The target is a MarR family transcriptional regulator from Vibrio, with the sequence: MLEGILMAYKDDTLATPLLDESTFFLMGVAYRRFRNDVQEQLLSAHDITTEMQKALEILSYHTHLPQQVLADKLMRERSTIKRMVDNMLKRDLVSIIPHPTNQKVKLIQLTSKGREVHQSGNTIVTTIQSQWLNTLDDNLEAQLKSALISLIEKN

The starting design is a minibinder of 66 residues: SRIYKDFYDFLKENGVTSVDQLEEAFREFKKIAEKRDDYDVDQLEDDVEFFLGFGAFPQLLRFLLQ

In silico complex, binder last:
């Protein structure tokens, strides 16, 4: 099916067989497929995305945070985080309170529902992570982790 | 997720067959998709930018159909 579609419309510049052997392309694809497995379960269980789960995790370490600080920690643009926070408000996962000394700053905090969803979401993430990593033997997983740490630290 | 299948169908309906056409097609789809509360448009955009950066249109199509 897919190959037939490609042959019918364009077959010359879409052929990238060396790309399927590219280390960073493979990392990106593997990560996205894992993330999608996680997101499917998070949506089914709690109607949240993986980005919302990351936000819940960050907020669990703090009493409250300004929205811009949350955006900085998630490495996302202000508009993207505003949409996410609005969606989390709709789901009663977070609440907003005014900053005690600067009324222009809004502080985001977890609700009790947000704390419960975060804990359940963590179990979902770790379960799926274990299922993915169980396809590797322990030696191969350790080597992969070490290689990734080295790449991150040296660049 | 529903947004991936809908984007695939959009590409098919609009005759998109190459990476050269993909960026504009996504911009048009994004205008439609942003009107819906049930779409994670930001995640799709990140995925599209990833595959676009590699010129990996066949791989994107396969990814959308998972």

The site is mostly helical. On the target, a hydrophobic patch (L19, F24, F25, G28, V29) adjoins a basic stretch (R32, R33, R35), with further surface near the N-terminus and around T80 and R83. The starting binder meets it mainly through helices 3 and 4. All structures and outcomes here are computed predictions, not assay measurements. Below, residues belong to the binder unless marked as the target's.

## Step 1: F50H+P58G

In terms of binding, F50H+P58G is predicted to make the binder far inferior to the starting design. In helix 3, H50 hydrogen-bonds to the backbone of target F25 but loses phenylalanine's packing against target V29. In helix 4, G58 gives up proline's contact with target L14, and the pose shifts. Either loss of nonpolar surface could be responsible.

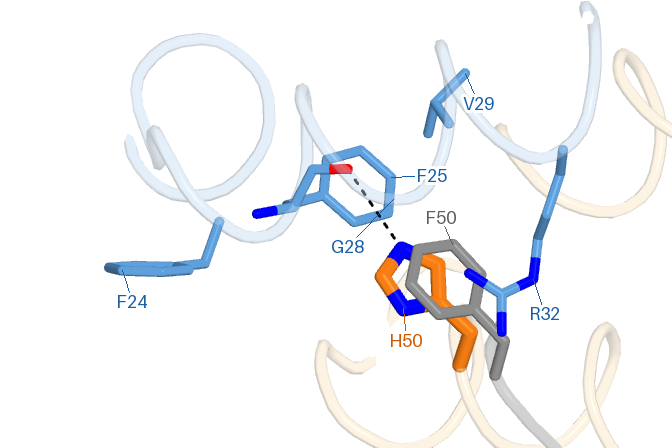
F50H beside target F25, G28, V29 and R32, with the old side chain gray, the new one orange and target residues blue. These views use one predicted model apiece and draw its polar contacts as dashes; the text goes by what most predictions agree on, which may be fewer bonds.

## Step 2: D42Q+D47Q

With D42Q+D47Q, the binder is expected to hold the target far less firmly than the starting design does. These helix 3 aspartates form salt bridges, D42 with target R83 and D47 with target R32 and R35. The variant cannot be placed reliably, plausibly because neutral glutamines no longer complement those arginines.

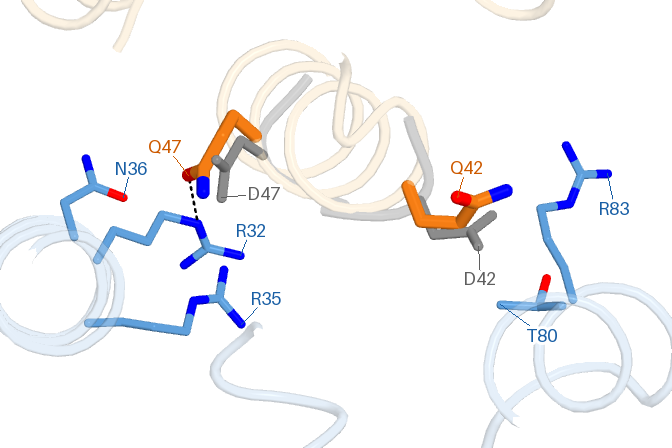
D42Q+D47Q near target R32, R35, T80 and R83.

## Step 3: F54M+Q59P

The F54M+Q59P variant is predicted to associate less readily than the starting design. M54 in helix 3 keeps contact with target L19 and F25. Proline in helix 4, however, cannot reproduce the hydrogen bonds from Q59 to target T16 and D20. The binder also moves, separating F50 from target V29, and either loss may matter.

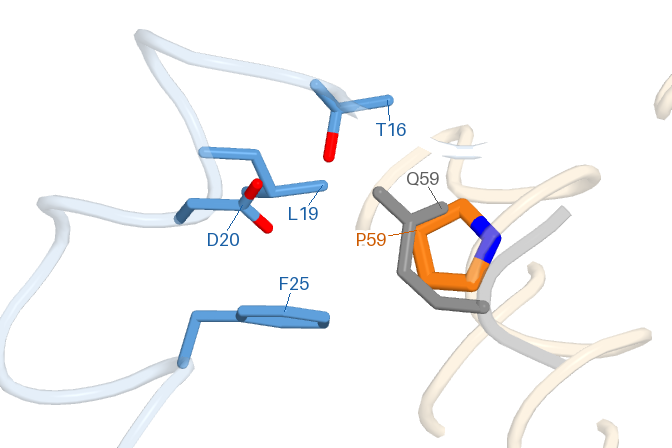
Q59P beside target T16, D20 and F25.

## Step 4: T17D+V19A+I32L

In computed binding, T17D+V19A+I32L leaves the binder about level with the starting design, which is retained. Loop residue 17 exchanges packing on target Y9 for glancing contact with the target's N-terminus. Positions 19 and 32 in helix 2 make no lasting contact before or after, which may explain the indifference.

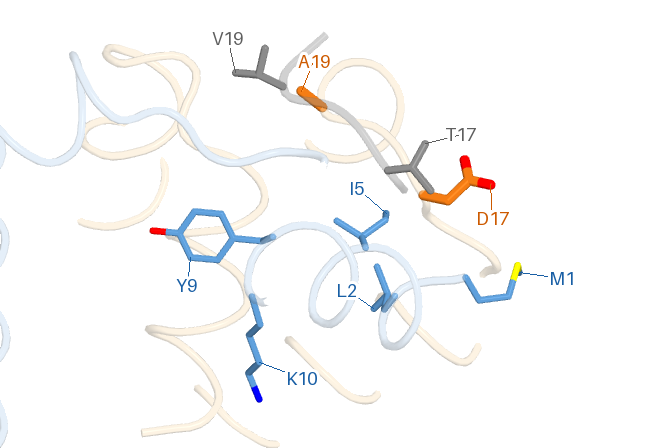
T17D+V19A with target M1, L2, I5 and Y9.

## Step 5: Y4Q+Q59W

With Y4Q+Q59W, the modelled hold is less firm than the starting design's. In helix 1, Q4 keeps a hydrogen bond to target N36 but loses the one to target R35. W59 still rests against target F25, yet bonds to neither T16 nor D20 of the target, suggesting that bulk does not replace polar pairing.

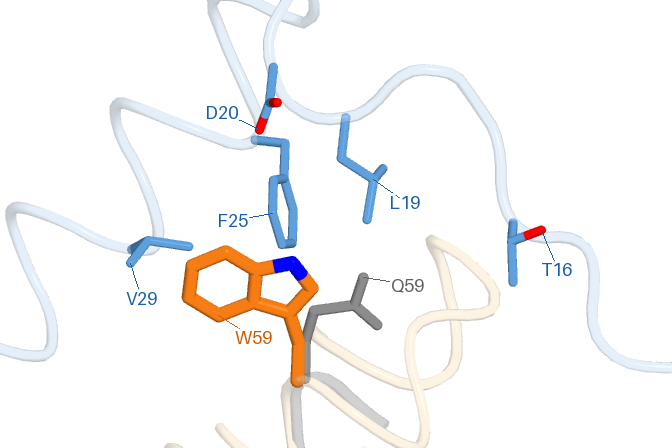
Q59W near target T16, D20 and F25.

## Step 6: Y4L+D47Y+F50L

The Y4L+D47Y+F50L variant is expected to associate far less readily than the starting design. No dependable pose emerges. The edits remove a hydrogen-bonding hydroxyl, the charge facing target R32 and R35, and the ring on the hydrophobic patch, so their costs cannot be separated.

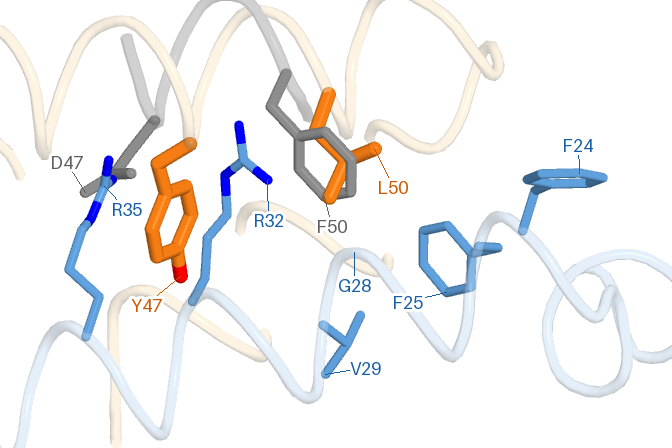
D47Y+F50L with target F25, V29, R32 and R35.

## Step 7: Y39L+R62E

In predicted binding, Y39L+R62E makes the binder superior to the starting design, and both edits are carried forward. Y39 in helix 3 has no stable partner, whereas L39 lies against target D47, N87 and R91. E62 in helix 4 only grazes the target, including its K10 and R33. New packing, a more suitable charge near basic residues, or both may account for the gain.

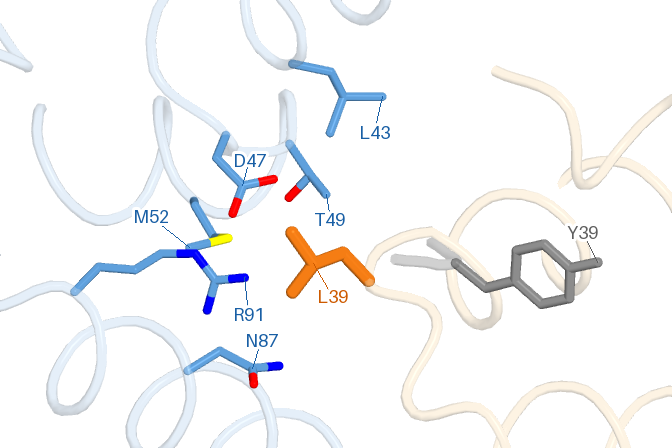
Y39L near target D47, N87 and R91, with the old binder overlaid on the new pose.

## Step 8: P58A+F63V+Q66Y

With P58A+F63V+Q66Y, the predicted hold is far weaker than that of the best design so far. In helix 4, A58 loses target I5, and V63 no longer lies along target R32 and R33. The terminal Y66 adds contacts with target D37 and W132, apparently too little to compensate.

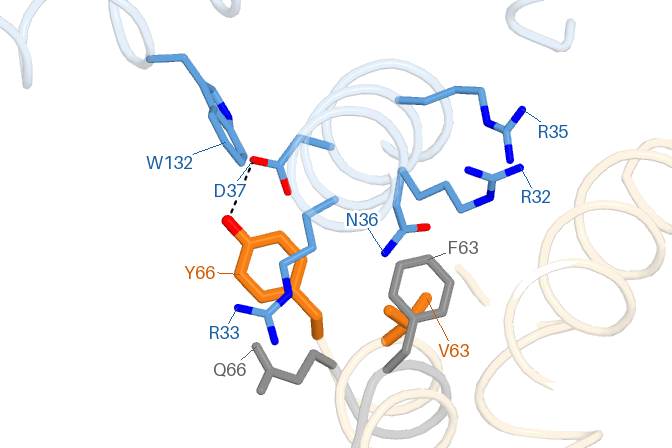
F63V+Q66Y beside target R32, R33, D37 and W132.

## Step 9: E49N+F54W+E62R

The E49N+F54W+E62R variant is computed to associate about as readily as the best design so far, and is not adopted. Position 49 in helix 3 stays unengaged. The larger W54 ring reaches target F24 and R62 pairs with target D20, while Q66 loses its packing on target R33. Gains and losses may cancel.

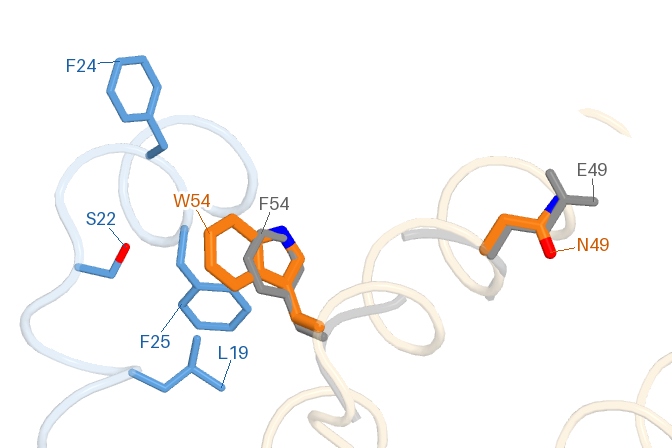
E49N+F54W with target L19, F24 and F25.

## Step 10: Y4K+F54W+E62R

In modelled binding, Y4K+F54W+E62R leaves the binder on par with the best design so far, which stands. W54 again reaches target F24, but K4 only brushes target N36 and R62 finds no consistent partner. The pose shifts, and Y8 and K12 lose packing at the target's N-terminus, possibly offsetting the added contact.

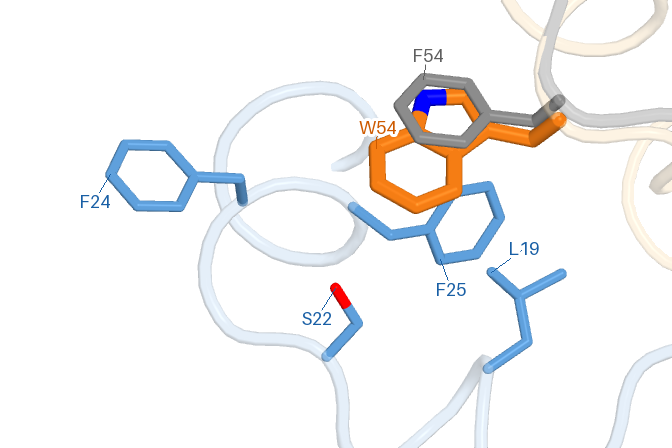
F54W beside target L19, S22, F24 and F25.

## Step 11: Y4W+F50A+Q59N

With Y4W+F50A+Q59N, the binder is expected to hold far less firmly than the best design so far. Its placement is uncertain, so any explanation is tentative. Position 4 gains bulk, A50 lacks the ring that covers the hydrophobic patch, and N59 may be too short to reach target T16 and D20.

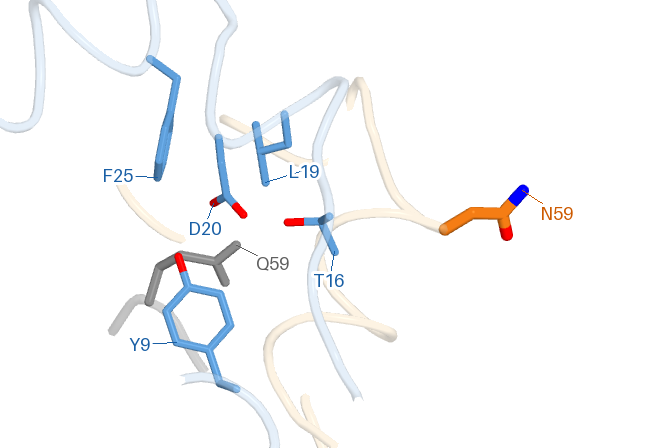
Q59N near target T16, D20 and F25, with the variant overlaid on the earlier design's pose.

## Step 12: Y4K+D42Y+F54W

The Y4K+D42Y+F54W variant is predicted to associate more readily than the best design so far, and replaces it. K4 hydrogen-bonds to target N36, and W54 adds target F24. Y42 stays against target T80 but gives up the salt bridge to target R83, on which E34 now packs. S1 also engages target E40. This variant differs from that of step 10 only in having Y42 and E62, so one or both probably supply the advantage.

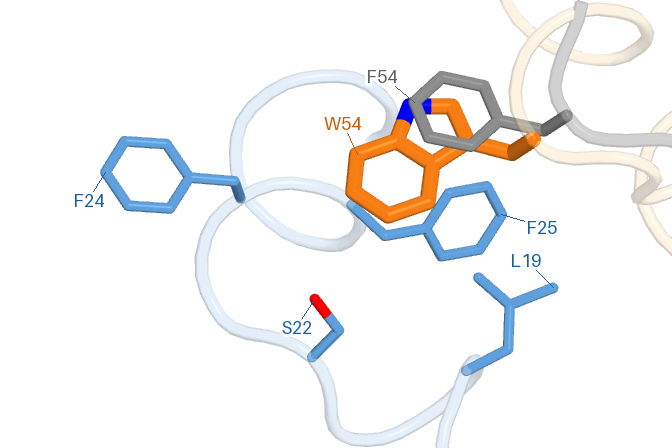
F54W with target L19, F24 and F25.

## Step 13: D46W+W54L

In computed binding, D46W+W54L makes the binder far inferior to the best design so far. In helix 3, W46 trades a salt bridge with target R35 for packing on target R76. The smaller L54 loses target F24, while F50 and A56 also shed contacts with the patch. Both charge pairing and hydrophobic fit seem to suffer.

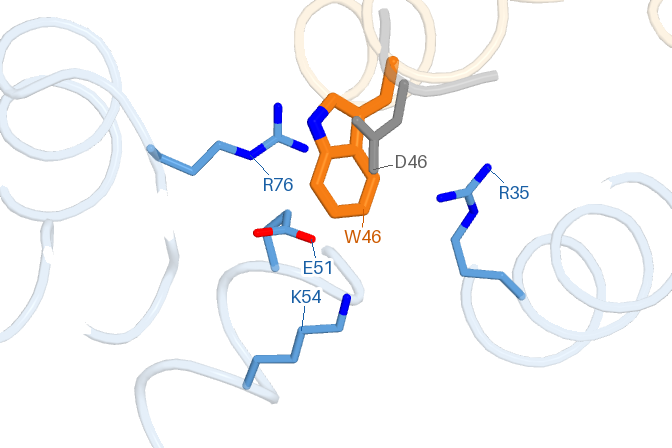
D46W near target R35 and R76.

## Step 14: K4T+L11V+E34D

With K4T+L11V+E34D, the modelled hold is much weaker than that of the best design so far. All three side chains shorten. T4 loses target N36, V11 in helix 1 loses a faint contact with target L2, and D34 in helix 2 keeps its salt bridge to target R83 without the packing. S1 and K12 also lose polar contacts, suggesting a general loosening around helix 1.

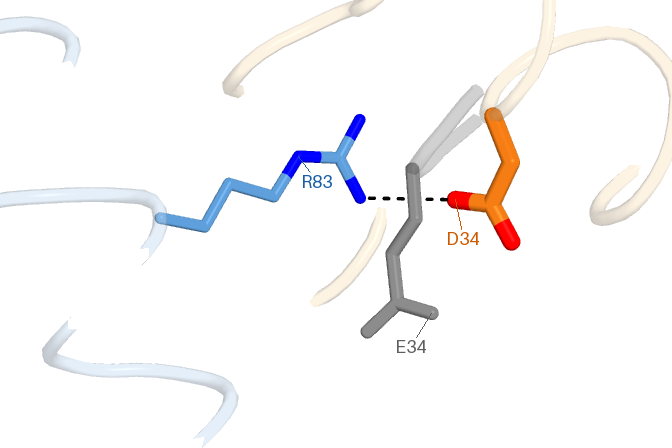
E34D beside target R83.

## Step 15: S1V+D47E+P58L

The S1V+D47E+P58L variant is expected to associate far less readily than the best design so far. The terminal V1 loses the backbone hydrogen bond to target E40, and L58 moves from target I5 and Y9 to target A15 in an altered pose. E47 keeps its charge but not the salt bridges to target R32 and R35, so geometry may matter as much as charge.

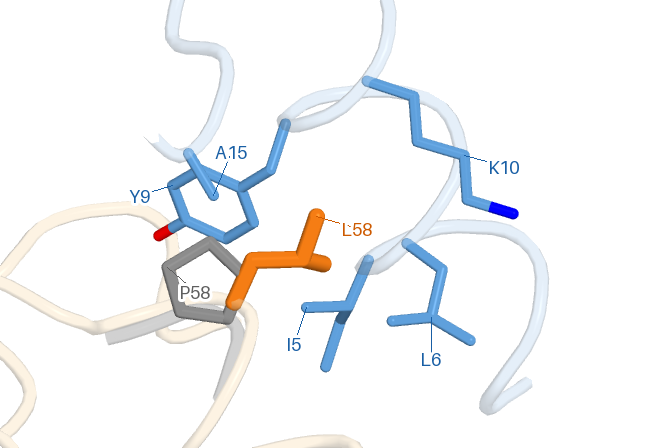
P58L with target I5, Y9 and A15.

## Step 16: E34K+Q59H

In predicted binding, E34K+Q59H makes the binder inferior to the best design so far. K34 abandons target R83, as like charges would suggest. H59 retains target D20 and F25 but loses target T16 and Y9. Either edit could explain the decline.

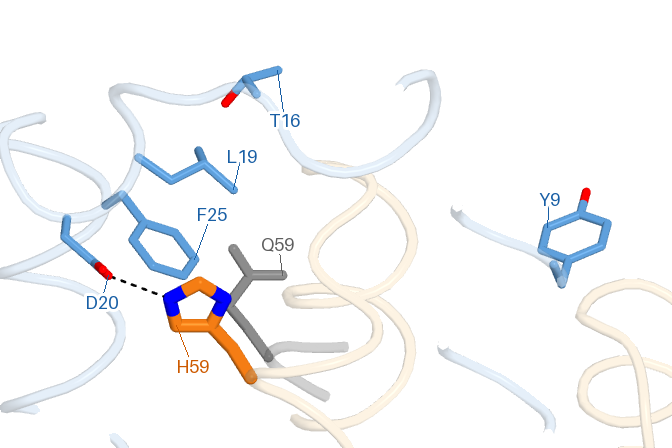
Q59H near target Y9, T16, D20 and F25.

## Step 17: D47R+F57D+E62D

With D47R+F57D+E62D, the computed hold is far weaker than that of the best design so far. No trustworthy pose is found. R47 would confront target R32 and R35 with their own charge, and D57 in helix 4 puts an acid where phenylalanine meets target L2. Both seem likelier causes than shortening the lightly engaged E62.

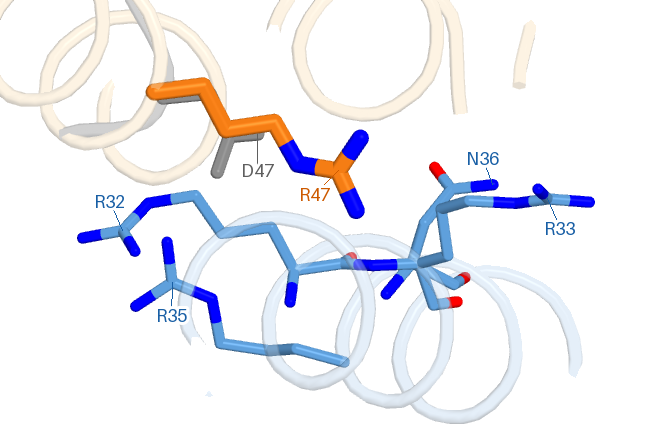
D47R near target R32 and R35, with the variant overlaid on the earlier design's pose.

## The final design and the target's preferences

The overall best design comes from step 12. It carries Y4K+Y39L+D42Y+F54W+R62E and is predicted to bind far better than the starting design, with a confidently modelled interface.

Its sequence is: SRIKKDFYDFLKENGVTSVDQLEEAFREFKKIAEKRDDLDVYQLEDDVEFFLGWGAFPQLLEFLLQ

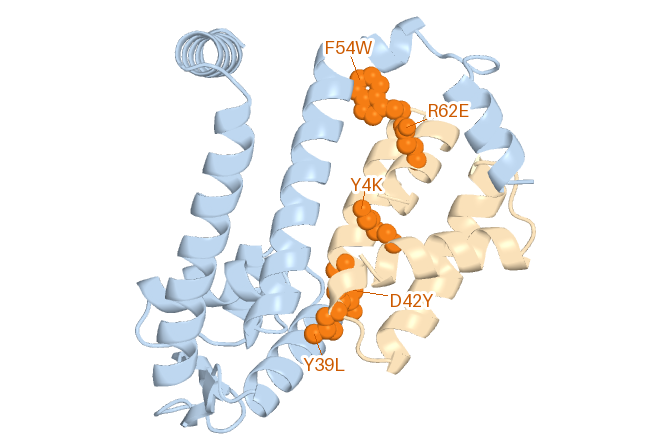
The final complex, with the target pale blue, the binder pale orange and side chains that differ from the start as orange spheres.

The predictions favor an aromatic face on helix 3, with F50, F51 and W54 covering the patch around target F25, although tryptophan's advantage over phenylalanine is never isolated. Beside it they favor short acids, D46 and D47, against target R35 and R32. Helix 4 contributes nonpolar F57, P58 and L61 against the target's N-terminal helix, Q59 for hydrogen bonds to target T16 and D20, and the F63 ring along target R32 and R33.

Toward the edges, the favored design has an acid at 34 for target R83, leucine at 39 against target M52, M84 and N87, and a hydrogen-bonding residue at 4 for target N36. Position 42 need not be acidic.

The predictions disfavor replacing the rings at 50, 54, 57 or 63 with smaller, more flexible or polar side chains, changing D46 or D47, reversing the charge at 34, and substituting P58 or Q59. Because every step combines edits, these individual preferences remain inferences.